# Reading a nanobody interface on CutA, one edit at a time

A proline in a loop, next to the acidic end of a helix, is the landmark of this site on the bacterial divalent-cation tolerance protein CutA. The binder is a nanobody (VHH). Every structure and outcome here is computed, with no experimental confirmation.

Target sequence: MAKGHGEILILTTIAHTETATDFIKGLVEKRLAACVTRLPGAHSLYHWESNELTDDPELVLLIKSHHSRLAEIEKYFEDEHPYTVPELLVFDIDHIGDAYRGWLMKEIGL

Starting nanobody: DVQLVESGGGLVQPGGSLRLSCAASESIELPGKVAWYRQGPGEQRELVAVILSWGSADYADSVKGRFTISRDNAKNMVYLLMSNLRPEDTAVYYCNRGTSGPWGQGTQVTVSS

Co-folded model of the target and the binder:
């Protein structure tokens, strides 16, 4: 296992519809992410414009990539994420397995 | 930014239908998602529907099953087919790429008996 050198995990949420499938497919096909993991069964509770509590079912997406792709990922979210205000949370990967790192970097063309 | 122009609004009775159109200006591809928003009197602008460049779509709960968003990339057009209209659907409707770029004039939809 090696210390990370710019590998990132991105967390976002998205409605569990066909738009999620297309959004994810675009990330992988454009080589912006090596892998996107979908976690179903989530609910988000928050206040929205009416000051009412909203309880929405969502997919949580875990996007595995590298900082060198982050600007392009930000533009992709702007262009294709279906939400008006999408969350884009970036976490640095502190340690990564050697084989997985090699695969990840290859898949995003680095 | 891409210039988008809304059209197709009008006065319609409850239960009626309208099709709104959103056009990109000349030769400009529709560059990703396109969304319809609406703003009723004294209300905030709210998302109604969104269609991705791939063609998949999502809808606000208030319009699900009644409205259909679609796109024709060869004509650079996005449409919103509104069926079973209710007085609560009365609003100015706008198309945009999320919240970026300038808002157009919109197209007024009035649902009244």
């Amino acid at each position: 296992m090696a210390k990370g050198h710019g590998e990132i995990l991105i967390l976002t949420t998205i409605a569990h519809t066909e738009t999620a499938t297309d959004f994810i497919k675009g990330l992988v096909e454009k080589r912006l992410a090596a892998c996107v993991t979908r976690l179903p069964g989530a609910h988000s509770l928050y206040h929205w414009e009416s000051n009412e509590l909203t309880d929405d079912p969502e997919l949580v997406l875990l996007i595995k990539s590298h900082h060198s792709r982050l600007a392009e990922i930000e533009k992709y979210f702007e262009d294709e994420h279906p939400y008006t205000v999408p969350e884009l949370l970036v976490f640095d990967i502190d340690h990564i397995g050697d084989a997985y790192r090699g695969w990840l970097m290859k898949e995003i063309g680095l | 930014d891409v210039q988008l122009v809304e059209s197709g609004g009008g006065l319609v009775q409850p239960g009626g239908s309208l099709r709104l159109s959103c056009a990109a200006s000349e030769s400009i591809e529709l560059p990703g998602k396109v969304a319809w928003y609406r703003q009723g009197p004294g209300e905030q602008r709210e998302l109604v529907a969104v269609i991705l460049s791939w063609g998949s779509a999502d809808y606000a709960d208030s319009v699900k099953g009644r409205f259909t968003i679609s796109r024709d990339n060869a004509k650079n057009m996005v449409y919103l087919l509104m069926s079973n209209l209710r007085p609560e659907d009365t609003a100015v409707y706008y198309c945009n790429r999320g919240t970026s770029g300038p808002w157009g004039q919109g197209t007024q939809v009035t649902v009244s008996s």

Numbering runs sequentially along each chain rather than following an antibody scheme. The proline is target Pro82, and the binder's CDR2 initially rests Val50 and Leu52 against it. Binder Lys33, Ser53 and Arg97 engage the acidic target pair Asp79 and Glu80, while binder Trp54, Ser56 and Asp58 lie along the target stretch from Thr17 to Gly26. Binder Tyr37 and Thr99 meet target Thr84.

Each step is built on, and compared with, the best design so far, called the incumbent.

## CDR1, CDR2 and the acidic helix end

Step 1 is G32Y, and the predicted interaction loses a great deal of strength against the incumbent. Binder Gly32, in CDR1, only grazes target Asp79 and Glu80. With tyrosine there, no reliable binding arrangement emerges. Glycine may be needed for its small size or for the backbone angles it allows.

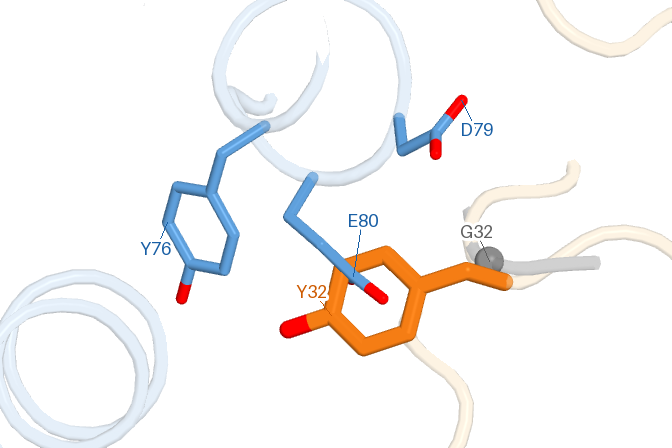
G32Y near target Tyr76, Asp79 and Glu80, with the old side chain in gray, the new one in orange and target residues in blue. In every panel, a dashed line is a polar contact in that particular model; the text counts only contacts that most of the models share.

In step 2, the sequence containing S53R is predicted to bind far more loosely. Binder Ser53 hydrogen-bonds to target Glu80 through both backbone and side chain, whereas the arginine variant cannot be placed with confidence. Opposite charges might seem a good match, but a long arginine probably cannot reproduce the geometry of serine's short hydroxyl.

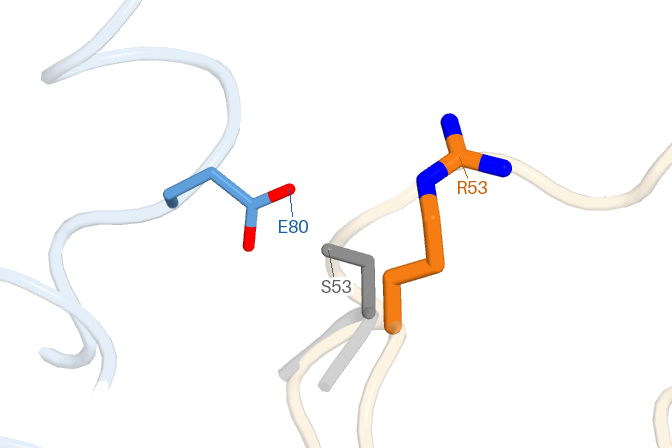
S53R beside target Glu80.

Introduce P31L in step 3 and you get essentially no shift in predicted binding. Neither proline nor leucine at this CDR1 position keeps in contact with the target, which fits the neutral result. The starting design remains the incumbent.

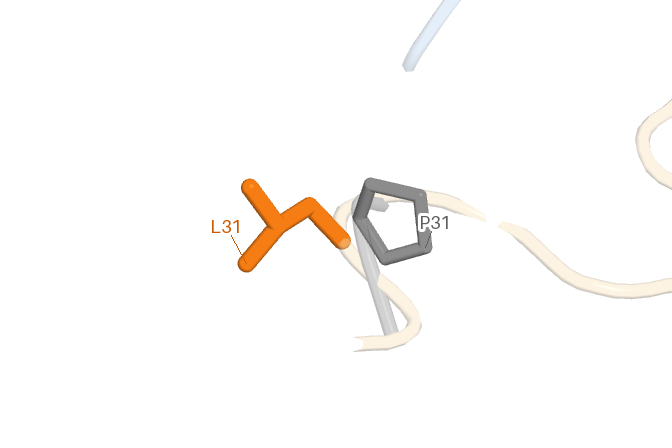
P31L, with no target residue close enough to draw.

## CDR3 and the start of CDR1

Step 4 is G98N/G101S, whose modelled interaction gains strength over the incumbent. Neither CDR3 glycine has a stable target contact. Afterwards, binder Asn98 brushes target Glu78 and binder Ser101 still has no partner. Replacing glycines may steady the loop, though neither edit can be credited alone. Both carry forward.

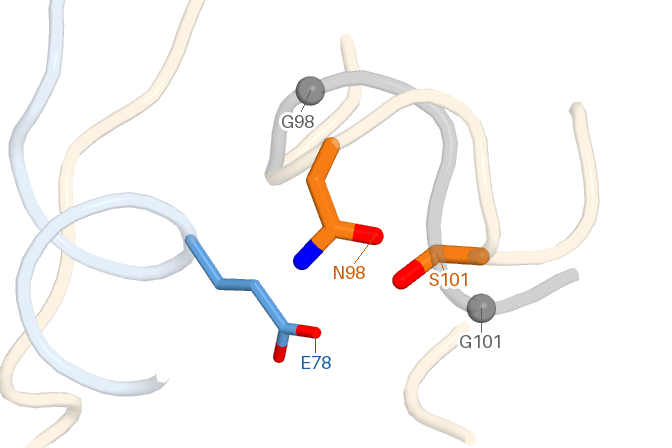
G98N/G101S with target Glu78.

With I28G/E29P added in step 5, the sequence is predicted to bind more tightly. These CDR1 positions make no lasting contact before or after, so contacts do not explain the gain. A changed loop shape, or less negative charge facing an acidic site, might contribute. The pair joins the incumbent.

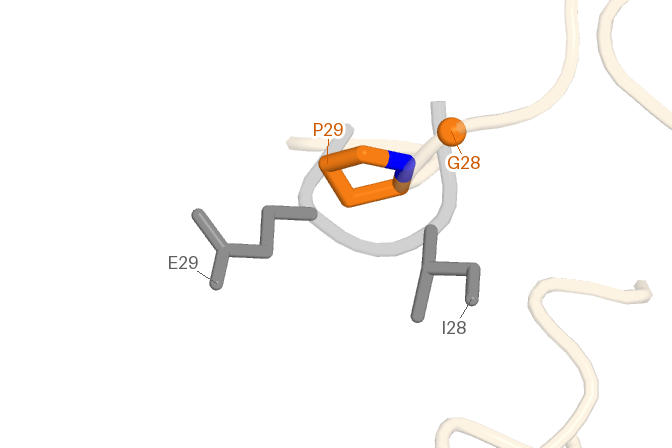
I28G/E29P, with no target residue within drawing distance.

## The loops facing the two helices

Make S53W/W54K in step 6 and the result is a steep decline in predicted binding. In the incumbent, binder Ser53 hydrogen-bonds to target Glu80, and binder Trp54 lies against target Asp22, Gly26, Tyr76 and Glu80. The variant has no dependable placement. Bulk at position 53 is a plausible cause given step 2, but the lysine's share is unknown.

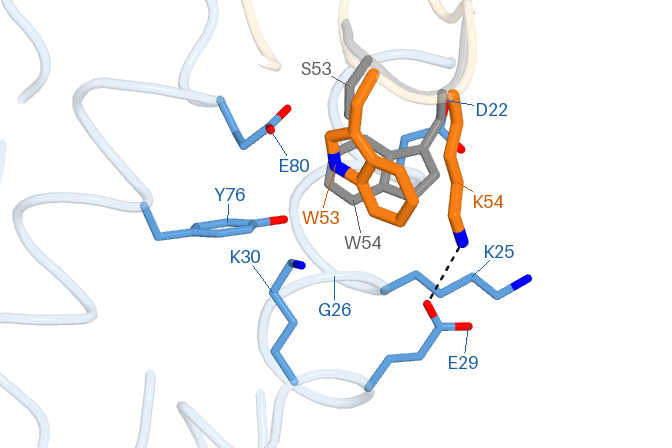
S53W/W54K among target Asp22, Gly26, Tyr76 and Glu80.

Step 7 pairs G32S/S100A, and the computed interaction is much weaker than the incumbent's. Binder Gly32 skims target Asp79 and Glu80, and binder Ser100 at this stage hydrogen-bonds to target Glu78. Alanine cannot make that side-chain bond, and serine adds a side chain where there was none. Either could explain why no convincing complex forms.

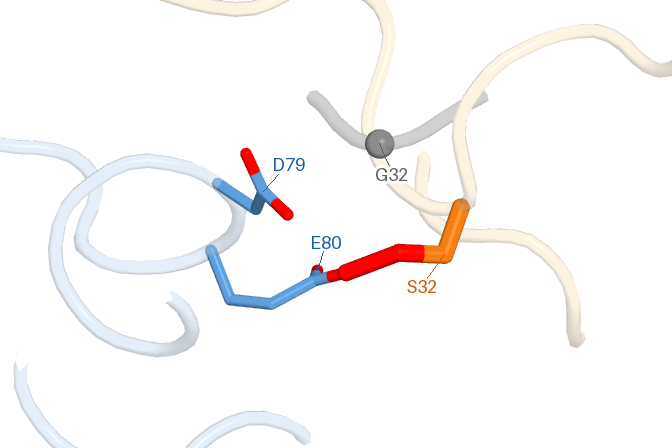
G32S next to target Asp79 and Glu80.

The step 8 sequence, carrying L52S/A57N, is expected to bind far more loosely. Binder Leu52 nestles against target Thr19 and Pro82, while binder Ala57 just reaches the same threonine. The variant's position on CutA is uncertain. Leucine suits a threonine methyl and a proline ring, so a small polar replacement plausibly gives up useful nonpolar packing.

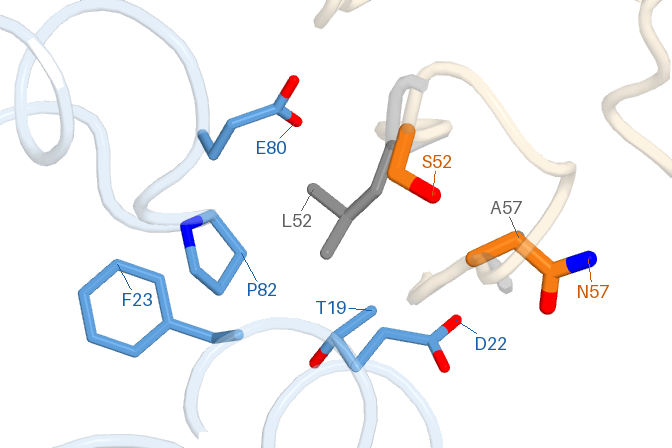
L52S/A57N with target Thr19, Phe23 and Pro82.

Introduce W54A in step 9 and what you get is an improvement in predicted binding. Binder Trp54 touches target Asp22, Gly26, Tyr76 and Glu80, and alanine retains only the Asp22 contact. Broad contact is not necessarily favorable contact: the indole may shield carboxylates from water or keep CDR2 from seating comfortably. Ala54 stays in the incumbent.

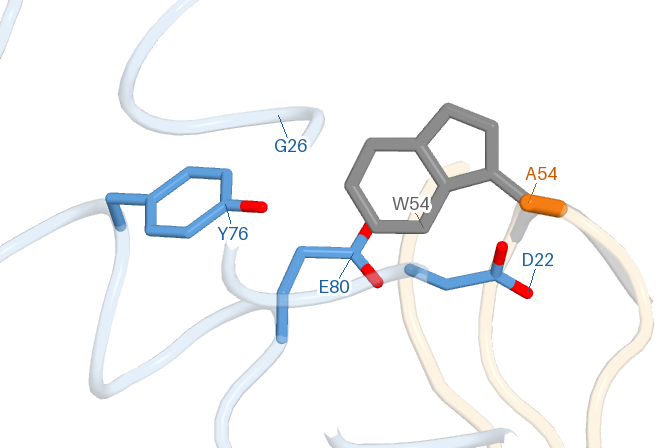
W54A against target Asp22, Gly26, Tyr76 and Glu80.

In step 10, the L52R/S56Y variant's predicted interaction falls far below the incumbent's in strength. Binder Leu52 covers target Thr19 and Pro82, while binder Ser56 tucks against target Glu18 and Thr19 and hydrogen-bonds to Asp22. No trustworthy arrangement survives the edits, perhaps because one brings charge to a nonpolar contact and the other crowds the helix.

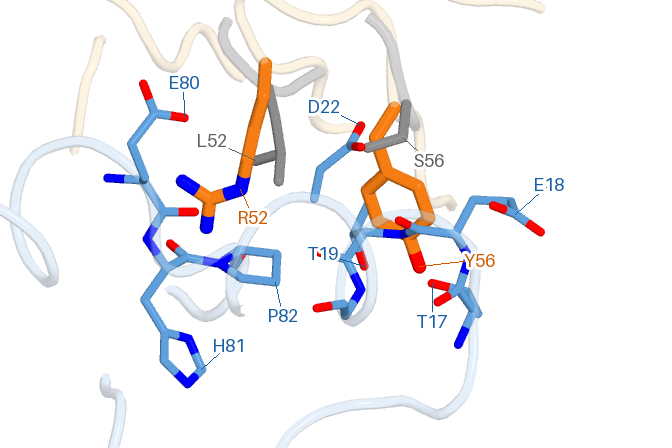
L52R/S56Y near target Glu18, Thr19, Asp22 and Pro82.

Step 11 brings S56E/S100G, and the sequence is modelled as binding much more loosely. Binder Ser100 has no persistent contact in this incumbent, so suspicion falls on position 56, where glutamate would sit near the like charges of target Glu18 and Asp22. The variant cannot be positioned reliably, however, and a more flexible CDR3 could also matter.

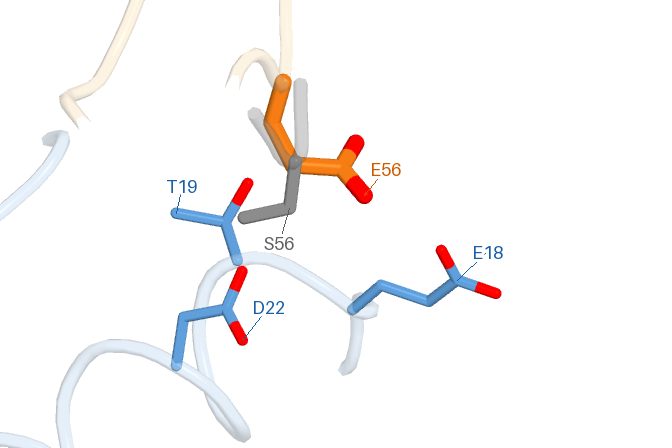
S56E beside target Glu18, Thr19 and Asp22.

Put in G32A/L52D at step 12 and predicted binding drops sharply. Aspartate replaces the binder leucine resting on target Thr19 and Pro82, and alanine adds a methyl near target Asp79 and Glu80. No clear binding mode remains. A carboxylate seems ill suited to a nonpolar patch bordered by acids, so this step cannot show whether alanine alone is tolerated.

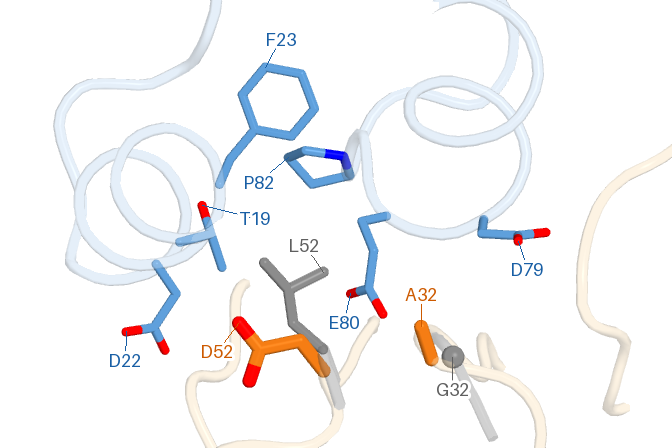
G32A/L52D with target Thr19, Asp79, Glu80 and Pro82.

## Around target Asp79 and Glu80

Step 13 is G32W/S100D, and the modelled interaction loses much of its strength. The largest side chain replaces binder Gly32 beside target Asp79 and Glu80, while binder Ser100, which lacks a regular partner, becomes acidic. The complex is left unresolved. Crowding or backbone strain at position 32 would fit step 1, and the added negative charge may contribute.

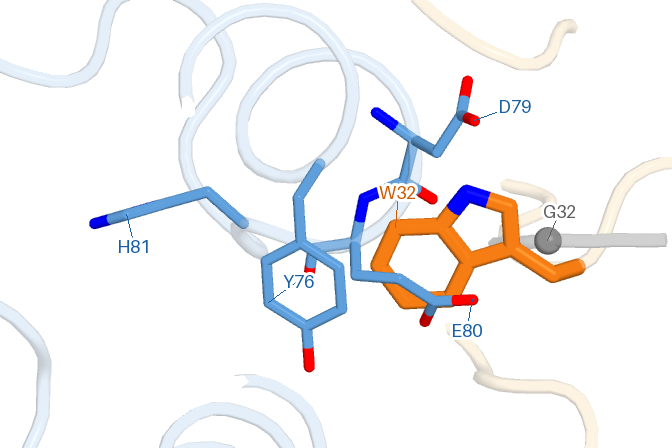
G32W near target Tyr76, Asp79, Glu80 and His81.

The sequence containing K33R/G55D, in step 14, is predicted to bind far more loosely. Binder Lys33 makes a backbone-to-backbone hydrogen bond with target Asp79, leans on Asp79 and Glu80, and hydrogen-bonds to the backbone of target His81. Arginine loses the Glu80 packing but keeps the rest and adds bonds to the backbone of target Pro82 and Tyr83. Elsewhere, binder Leu52 gains contact with target Glu80, and binder Thr99 with target Thr84.

Those gains do not explain the decline. Binder Gly55 lightly touches target Asp22 whereas Asp55 holds no contact, so charge repulsion or a strained CDR2 turn is possible, though the arginine may also carry a cost.

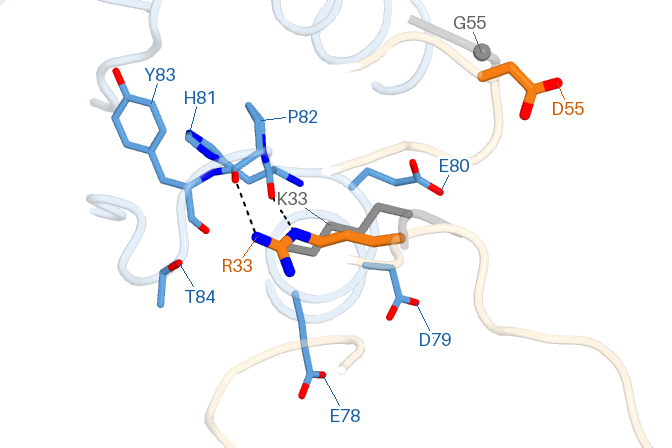
K33R/G55D with the target stretch from Glu78 to Thr84.

Introduce G32R alone in step 15 and you get a large decline in computed binding. The glycine's slight contact with target Asp79 and Glu80 gives way to an undetermined placement, despite arginine's complementary charge. Every variant replacing binder Gly32 fares similarly, which suggests that space or backbone shape matters more here than charge.

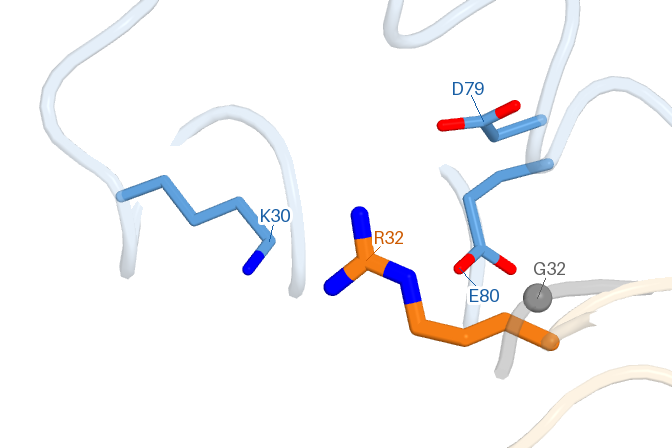
G32R with target Lys30, Asp79 and Glu80.

Step 16 is S53Y, and the predicted interaction is far weaker than the incumbent's. Binder Ser53 hydrogen-bonds to target Glu80, but the tyrosine variant finds no credible fit. Tyrosine still offers a hydroxyl, only at the far end of a ring. Like arginine and tryptophan, it is probably too large for this spot.

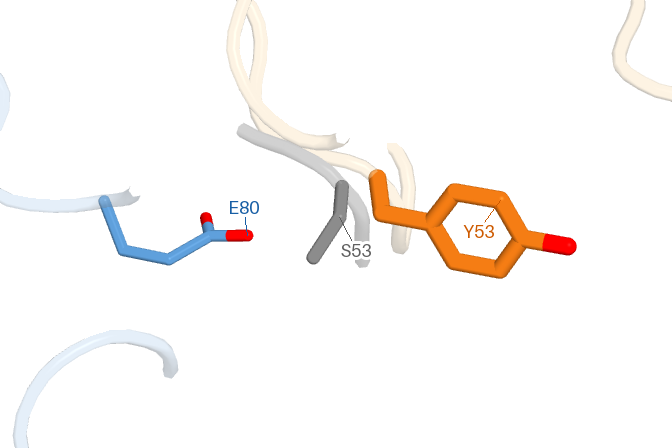
S53Y next to target Glu80.

## CDR2 over target Thr19 and Pro82

With L52G/G55L in step 17, the sequence is expected to hold the target much more loosely. The binder loses the side chain lying on target Thr19 and Pro82 and gains one where Gly55 skirts target Asp22. No well-defined complex results. Lost packing and a distorted turn are both reasonable explanations.

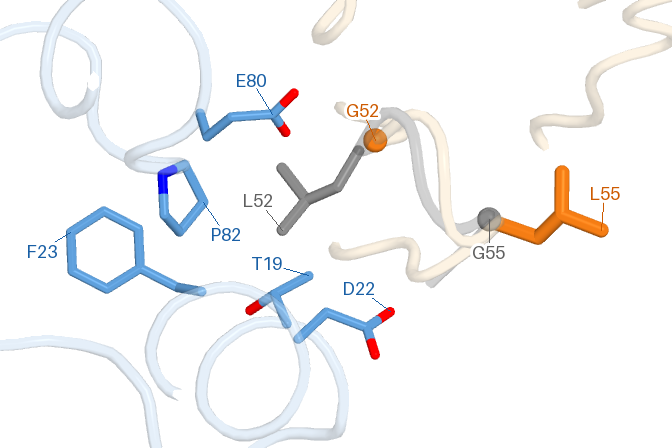
L52G/G55L around target Thr19, Asp22 and Pro82.

Make V50I/S56M in step 18 and the outcome is a heavy loss of predicted binding. Binder Val50 sits against target Pro82, and binder Ser56 against target Glu18 and Thr19, with a hydrogen bond to Asp22. Both edits add bulk, and methionine lacks serine's hydroxyl. The variant has no secure placement, which may mean this face has little room to spare.

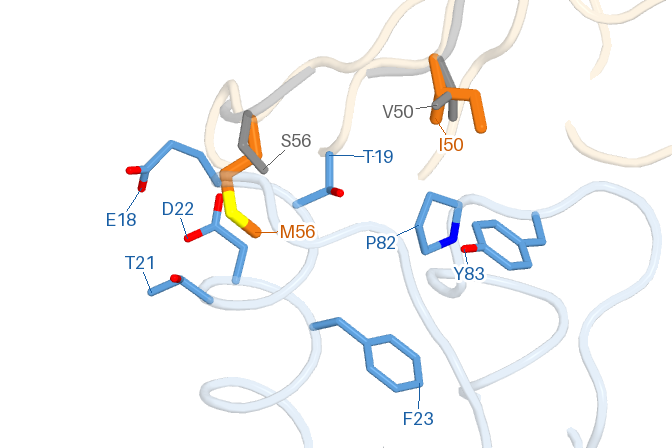
V50I/S56M with target Glu18, Thr19, Asp22 and Pro82.

## The interface as a whole

The best design is the incumbent from step 9, carrying I28G/E29P/W54A/G98N/G101S. It is predicted to bind far better than the start, with moderate confidence in its modelled interface.

Final nanobody: DVQLVESGGGLVQPGGSLRLSCAASESGPLPGKVAWYRQGPGEQRELVAVILSAGSADYADSVKGRFTISRDNAKNMVYLLMSNLRPEDTAVYYCNRNTSSPWGQGTQVTVSS

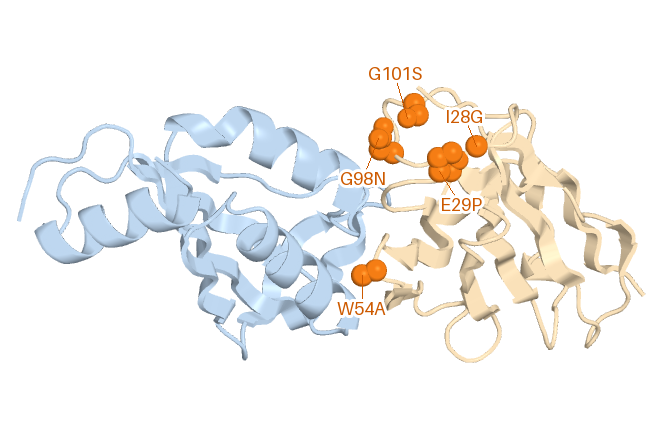
The final complex, with the target in pale blue, the binder in pale orange and side chains that differ from the start as orange spheres.

The predictions favor a compact binding face. Binder Lys33 engages target Asp79, Glu80 and the His81 backbone, while small hydroxyl side chains at binder positions 53 and 56 hydrogen-bond to target Glu80 and Asp22, respectively. The binder's aliphatic Val50 and Leu52 cover target Pro82, with binder Tyr37 on target Thr84 and binder Asp58 against target Thr17 and Thr19. Those last two binder residues are never varied.

Single edits give the clearest predicted preferences on the binder: glycine at 32, serine at 53, and alanine over tryptophan at 54. The case for keeping Lys33, Val50, Leu52, Gly55 and Ser56 rests on paired edits, as do the gains from I28G/E29P and G98N/G101S, which involve little direct contact. On that evidence, the predictions favor avoiding bulk at binder positions 32, 53 and 56, loss of the nonpolar side chain at 52, and new acids near target Glu18 and Asp22. Although the site is acidic, they favor a close fit over simply adding positive charge.